Scientist: Which surface of the target does this minibinder cover? The target is a nuclear transport factor 2 family protein from Rhodobacterales.

Target sequence: MRDRVEEFLVRLSERFTEGDVDGIMDCLAMPTAVYFGADMIMLSTREEVAQLTAAYMGELEANGMTKGPLSLRELTVSEGGKITAVATARMADAEGTAVVLSRTKYFLREEDGCLKVELTEHSQVALEEDLIHAPLANLAI

Starting binder: KISRKERERLRRRFRSRVERILRREYGDSELADEIVESLFDEADEGEFENVSEYYSFVFFKLIVVLYRLRNR

Predicted structure:
Amino acid sequence: MRDRVEEFLVRLSERFTEGDVDGIMDCLAMPTAVYFGADMIMLSTREEVAQLTAAYMGELEANGMTKGPLSLRELTVSEGGKITAVATARMADAEGTAVVLSRTKYFLREEDGCLKVELTEHSQVALEEDLIHAPLANLAI
Amino acid sequence: KISRKERERLRRRFRSRVERILRREYGDSELADEIVESLFDEADEGEFENVSEYYSFVFFKLIVVLYRLRNR
Repeated sequence: MRDRVEEFLVRLSERFTEGDVDGIMDCLAMPTAVYFGADMIMLSTREEVAQLTAAYMGELEANGMTKGPLSLRELTVSEGGKITAVATARMADAEGTAVVLSRTKYFLREEDGCLKVELTEHSQVALEEDLIHAPLANLAI
Repeated sequence: KISRKERERLRRRFRSRVERILRREYGDSELADEIVESLFDEADEGEFENVSEYYSFVFFKLIVVLYRLRNR
């Protein structure tokens, strides 16, 4: 299960970084919910997925950041067979310096033998101890 | 928790950045000004343990705002 989930999330992260909206759609249980802190966005269409992907990637690009490889941190199967995964990715500037650690919680289900994301929860984009020197400080520029 | 003084410094620094992004997308408009004011008024009411939490709030809120404006 762990290897399967990690491969799925790595593939999703790559499609997201590449702007492969159709490939992203294949990974989602539509409608799917995305939380940015306390704010929730419900995605029901390809166009909505494309728009949110563009907003997120546009913000990264405006700050000179690229999202690095995904690392699976936690995996839990809850009651009813729901899968919960916590993953991190380093976001780094053009020199490849790791400066921000993003943290995302994914709620997955199986649908006809395929993994699908039904809910995504973004919680943090910066390391607590490196606040002033992070390229998030560069992002503020 | 971030001190009141540090919060004021963060507000000024990140406000300038957010204004720049919104003006690029929507020009010098009353809507852009209202969005900036609302975002940072909400940030002022928040409680943040550190700069990273403050930044995450602003970063995520801006993504949400940009998404919602494109879908109006």

Colleague: Mainly through its third helix, it covers a patch of helices, strands and loops where hydrophobic side chains lie beside acidic ones. All structures and binding changes here are computed predictions, not measurements. Each round edits the template, the best design so far.

Scientist: Imagine the starting template with R13L/F59M/N71Y. How would its affinity compare?

Colleague: Far lower, by prediction. In the template, binder Phe59 rests against target Glu59, Leu60 and Val125, binder Asn71 meets target Gln51, and binder Arg13 has no steady partner. The variant cannot be placed reliably, and no single edit can be blamed.

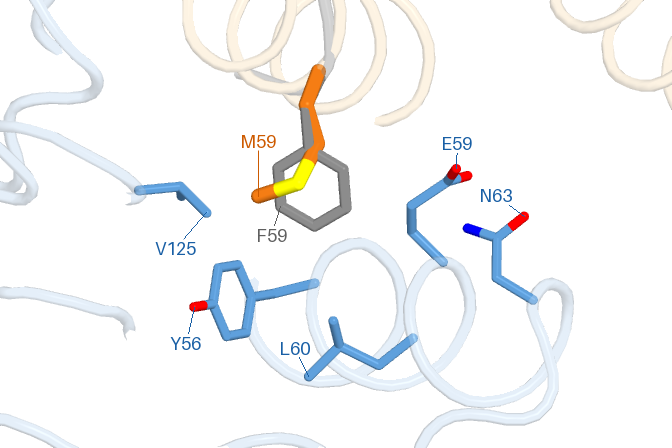
F59M near target Glu59, Leu60 and Val125, with the old side chain gray, the new one orange and target residues blue. Here and below, any dashes link polar atoms that lie close in one sampled model; the text goes by what most predictions agree on, which may be fewer bonds.

Scientist: Is R13N/R68M/N71Y a weaker or stronger partner?

Colleague: Weaker, the prediction suggests. The new Tyr71 still touches target Gln51 and adds a hydrogen bond to Glu48. However, binder position 68 stops grazing target Met40, and binder Val64 loses target Ile41. An extra hydrogen bond does not guarantee a gain.

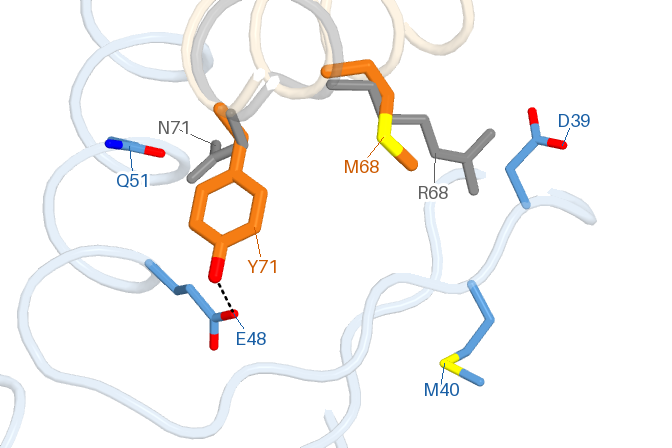
N71Y and R68M near target Met40, Glu48 and Gln51.

Scientist: Is binding worse or better with K61V/Y67H?

Colleague: Much worse, as modelled, with no dependable placement. Valine cannot keep binder Lys61's salt bridge to target Asp39, and histidine is smaller and more polar than binder Tyr67, which lies against target Ile41, Leu43, Glu48, Gln51 and Leu52. Either change could matter.

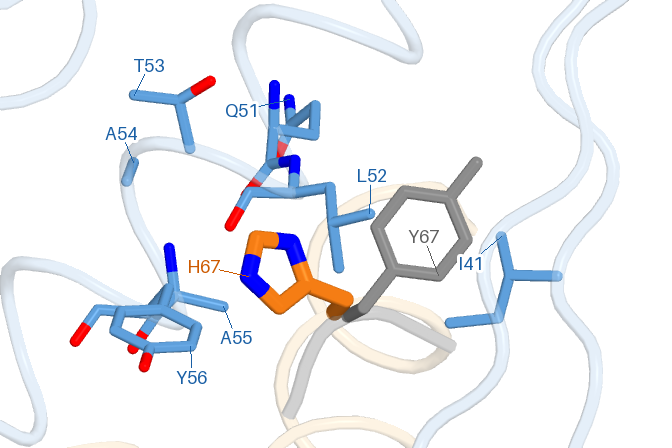
Y67H laid onto the earlier pose, near target Ile41, Gln51 and Leu52.

Scientist: Is F59R an improvement over the template?

Colleague: Yes, a large predicted improvement, and it becomes the template. Arginine gives up target Leu60 and Val125, reaches Tyr56 and Met91, and forms a salt bridge with Glu59. Binder Ile21, Tyr55 and Arg70 gain contacts too. Pairing a positive charge with that glutamate plausibly helps.

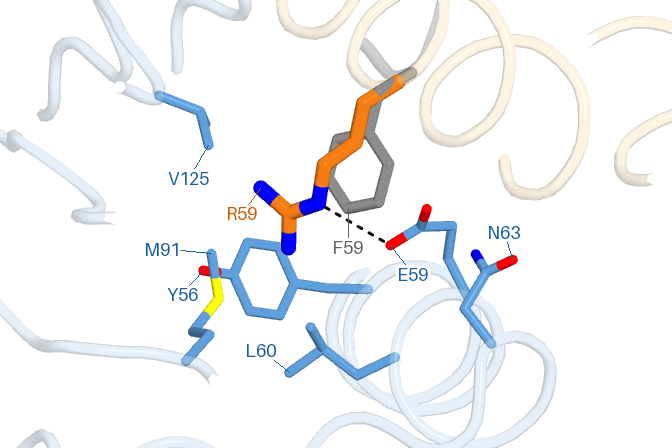
F59R near target Tyr56, Glu59 and Met91.

Scientist: Give me a call on V51I/Y55W/R70G: keep, cut or indifferent?

Colleague: Cut; predicted binding falls sharply, leaving the pose uncertain. Glycine removes the side chain lying along target Gln51, Ala54 and Ala55 and may loosen the helix. Tryptophan might crowd target Val100, which binder Tyr55 touches. Binder Val51 has no steady contact to lose.

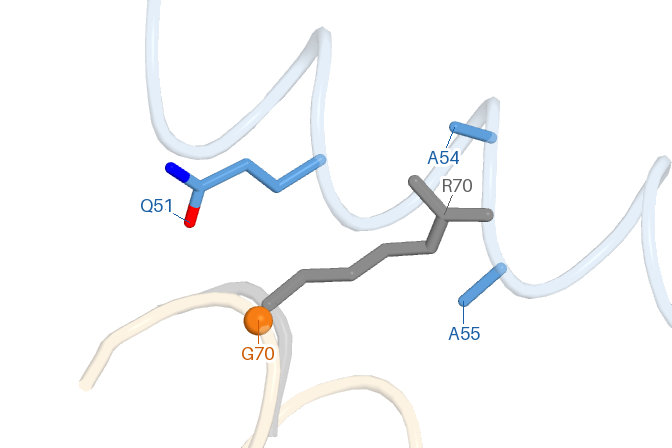
R70G laid onto the earlier pose, near target Gln51, Ala54 and Ala55.

Scientist: Suppose the only difference is N71Q. How does affinity compare?

Colleague: It is predicted to be comparable, so the template stays. Asparagine sits against target Gln51, whereas the longer glutamine only brushes it and Glu48. Binder Ser56 also loses its hydrogen bond to target Val125, at no evident cost.

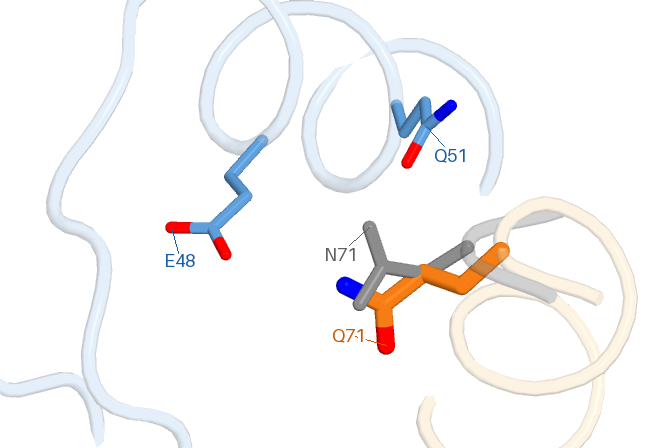
N71Q near target Glu48 and Gln51.

Scientist: Does F57R make a weaker or stronger partner?

Colleague: Weaker, in the model. Neither side chain makes steady contact with the target, so the contacts do not explain it.

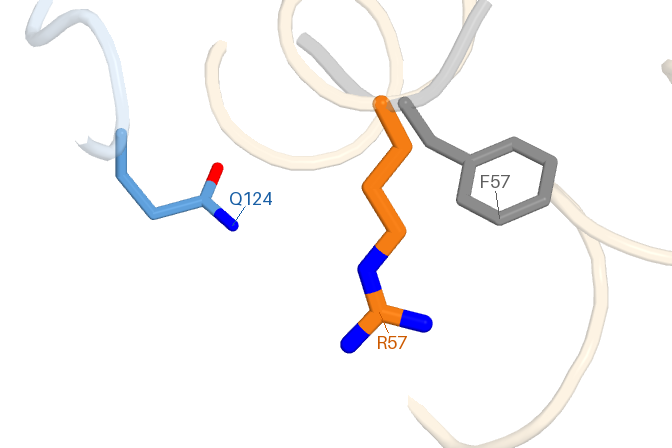
F57R near target Gln124.

Scientist: Is binding worse or better with I63V/L66R?

Colleague: It is predicted to be far worse. Binder Val63 still touches target Phe36, Tyr56 and Glu59, though it may fill the space less well. Binder Arg66 keeps target Ala55 and adds a hydrogen bond to Gly58's backbone. Elsewhere, binder Ile21 loses target Ala62, and binder Arg59 loses target Met91.

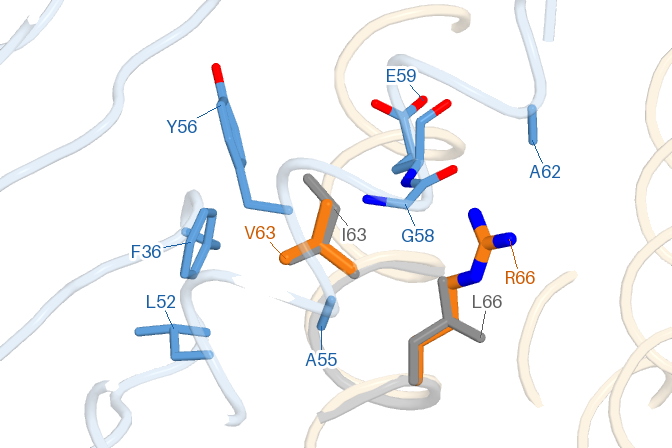
I63V and L66R near target Phe36, Ala55, Tyr56, Gly58 and Glu59.

Scientist: Does I35L/F60L/L62T improve on the template?

Colleague: Yes, predicted binding improves, and all three edits carry forward. Binder Leu60 keeps target Phe36, His122 and Ser123, a smaller footprint than phenylalanine's. Binder Thr62 still meets target Glu59, while binder position 35 stays off the interface. Neighboring contacts shift both ways, and no one edit can take the credit.

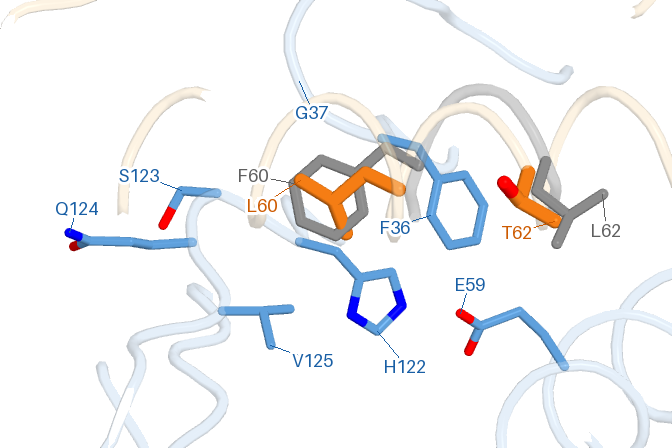
F60L and L62T near target Phe36, Glu59, His122 and Ser123.

Scientist: Keep, cut or indifferent on R70Q/N71Q?

Colleague: Cut; computed binding drops steeply, and no trustworthy pose emerges. Both original residues touch target Gln51, and the arginine also spans Ala54 and Ala55. Since N71Q alone is neutral on an earlier template, losing binder Arg70 is the likelier cause.

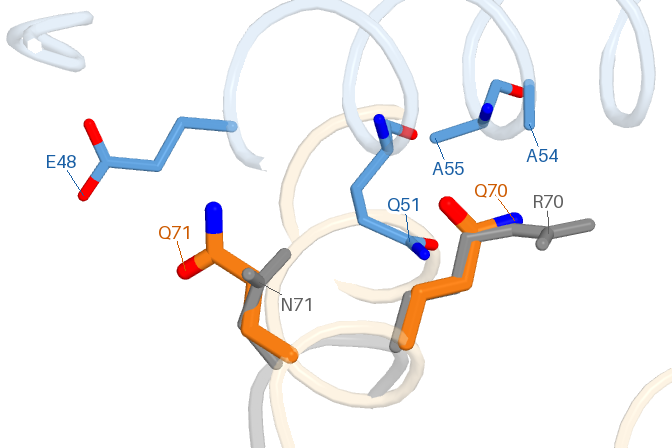
R70Q and N71Q laid onto the earlier pose, near target Gln51, Ala54 and Ala55.

Scientist: Picture the template with R59F/L66R. Where does its affinity land?

Colleague: Higher, by prediction, making this the template. The restored Phe59 loses its salt bridge but lies against target Glu59, Leu60 and Asn63. Binder Arg66 keeps leucine's contacts, takes over the bridge to target Glu59 and hydrogen-bonds to Gly58's backbone. Binder Arg17 and Tyr55 gain hydrogen bonds too. Supplying the charge from position 66 may free position 59 for hydrophobic packing.

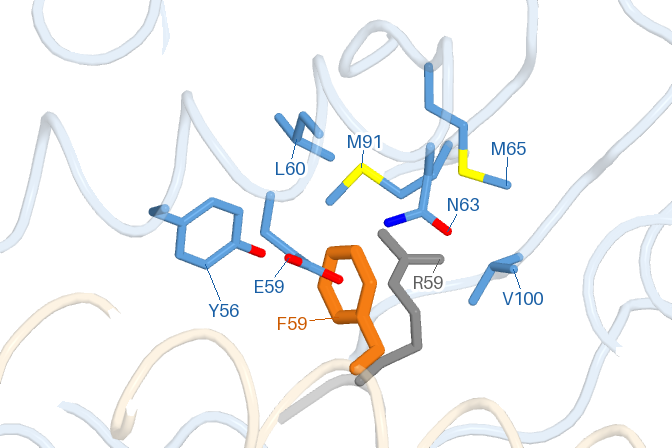
R59F near target Glu59, Leu60 and Asn63.

Scientist: Is the R13Q/E25L/K61R variant weaker or stronger?

Colleague: Weaker, as computed. Binder position 13 loses target Ala140, and binder position 25 loses its faint touch on target Ala62. The new Arg61 preserves the salt bridge to target Asp39 but not lysine's packing against it. These small losses cannot be separated.

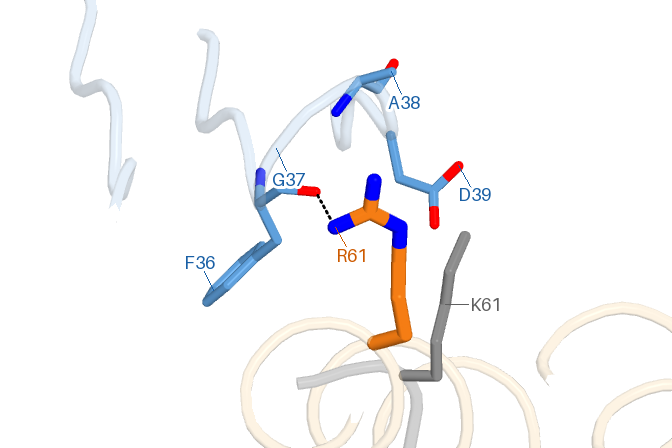
K61R near target Phe36 and Asp39.

Scientist: Does R17S make binding worse or better?

Colleague: Neither; predicted binding is about unchanged, and the template stays. Serine drops arginine's hydrogen bonds to target Asn63 and the Ala62 backbone, and binder Tyr55 loses target Leu139. Those bonds may be worth little because water can replace them.

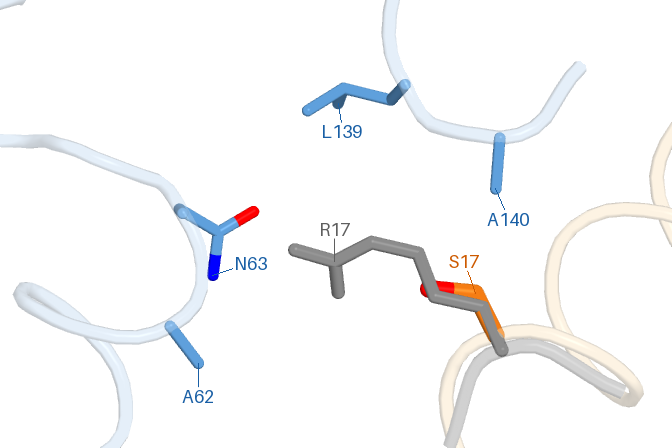
R17S near target Ala62 and Asn63.

Scientist: Is R13M/F48I/N71E an improvement?

Colleague: No, a large predicted step backward, without a reliable pose. In the template, binder Arg13 touches target Ala140 and binder Asn71 touches target Gln51. A glutamate might repel nearby target Glu48, or binder Phe48, a loop residue without steady target contact, might support the fold. Both are guesses.

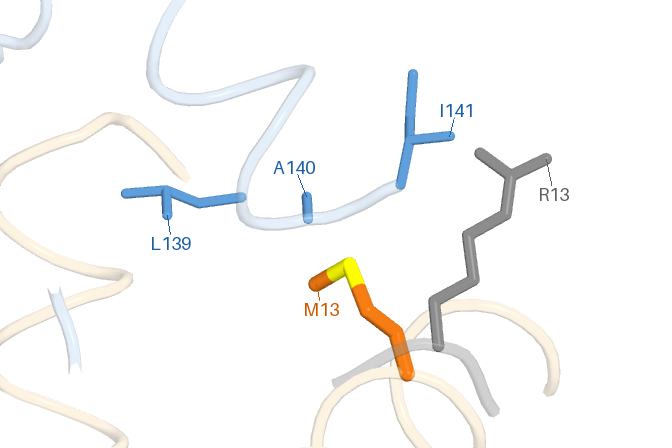
R13M laid onto the earlier pose, near target Leu139, Ala140 and Ile141.

Scientist: What is your call on R13V/I63M/V64Y?

Colleague: Indifferent; modelled binding is flat, so the template stands. Binder Met63 holds target Phe36, Tyr56 and Glu59 but loses Ala55. Binder Tyr64 adds target Ile41 to Phe36 and Asp39, and binder Val13 trades target Ala140 for Leu139. The surface seems to accommodate this combination without rewarding it.

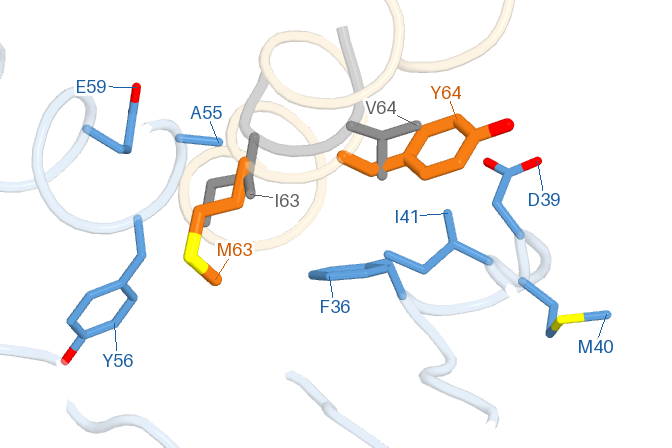
I63M and V64Y near target Phe36, Asp39, Ile41 and Tyr56.

Scientist: How would affinity compare with S56F/F57R?

Colleague: It is expected to be far lower. Binder Ser56 fits against target Gln124 and hydrogen-bonds to Val125's backbone; phenylalanine does neither, and position 57 still has no steady partner. The binder shifts, and its Arg17 and Tyr55 lose hydrogen bonds. F57R hurts alone on an earlier template, but bulk at 56 probably adds damage.

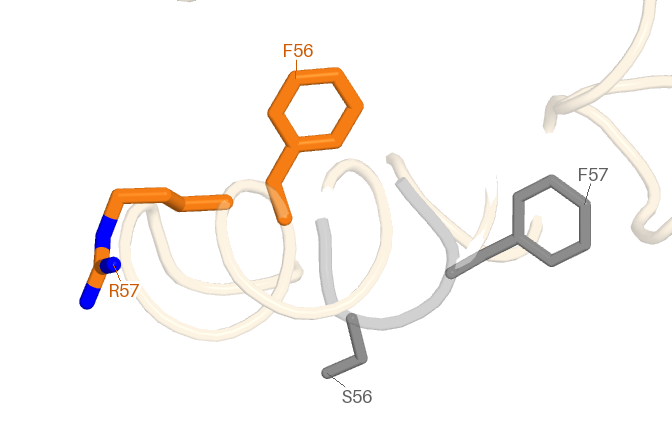
S56F and F57R, with the old binder laid onto the new pose and no target residue close enough to draw.

Scientist: Is L10M/I63Y/Y67V a weaker or stronger partner?

Colleague: Much weaker, the prediction suggests, and its placement is uncertain. Tyrosine may overfill binder Ile63's space between target Phe36, Ala55, Tyr56 and Glu59. Valine may fall short of target Ile41, Gln51 and Leu52, which binder Tyr67 reaches. Binder Leu10 has no lasting target contact.

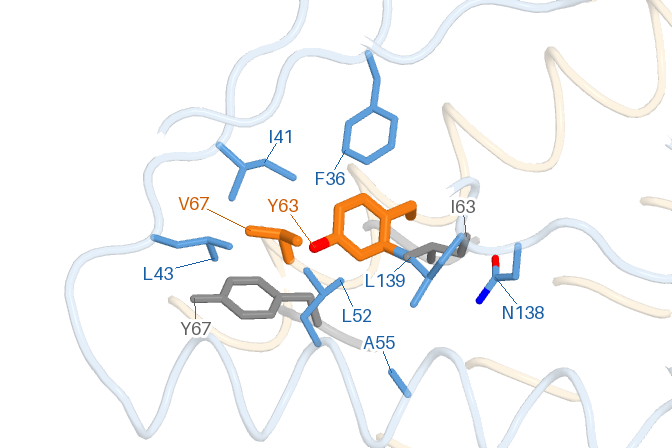
I63Y and Y67V near target Phe36, Ile41, Leu52 and Ala55.

Scientist: Is binding worse or better with F57R/I63V?

Colleague: Far worse, as modelled. Binder Val63 keeps isoleucine's partners, and position 57 remains unengaged. Elsewhere, binder Tyr55 loses target Leu139 and binder Arg70 loses target Ala55, but other contacts form, so they explain little. Both variants carrying I63V fare very badly, which casts suspicion on valine without isolating it.

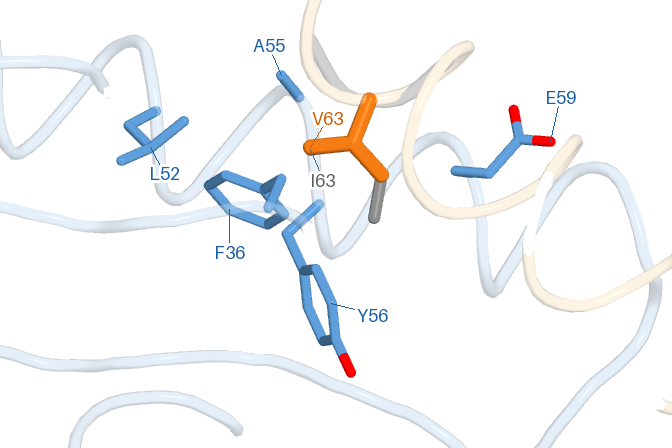
I63V near target Phe36, Ala55, Tyr56 and Glu59.

Scientist: Which design comes out best overall?

Colleague: The one carrying I35L/F60L/L62T/L66R, with its original Phe59 restored. It is predicted to bind far better than the start, with a confidently modelled interface.

Final binder: KISRKERERLRRRFRSRVERILRREYGDSELADELVESLFDEADEGEFENVSEYYSFVFLKTIVVRYRLRNR

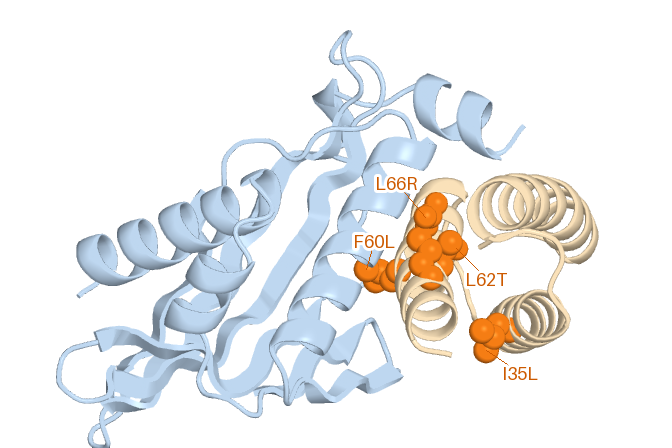
The whole final complex, with the target pale blue, the binder pale orange and side chains that differ from the start as orange spheres.

Scientist: So what does this target want from a binder?

Colleague: The predictions favor a helix with a hydrophobic center and charged edges. On the binder, that means Phe59 against target Leu60, aliphatic residues at 60, 63 and 64 around target Phe36, and Tyr67 reaching target Ile41 and Leu52. They favor an arginine paired with target Glu59, from binder position 59 or, in the best design, 66. The binder also keeps Lys61 for target Asp39, a small Ser56 beside the target's loop, and a long Arg70 along the target's helix.

Binder Arg17 appears dispensable, and glutamine at 71 or methionine at 63 with tyrosine at 64 is tolerated. The predictions disfavor arginine at binder position 57, despite its lack of steady contacts. On the less certain evidence of combined edits, they also disfavor bulk at 56, valine or tyrosine at 63, and smaller side chains at 67 or 70.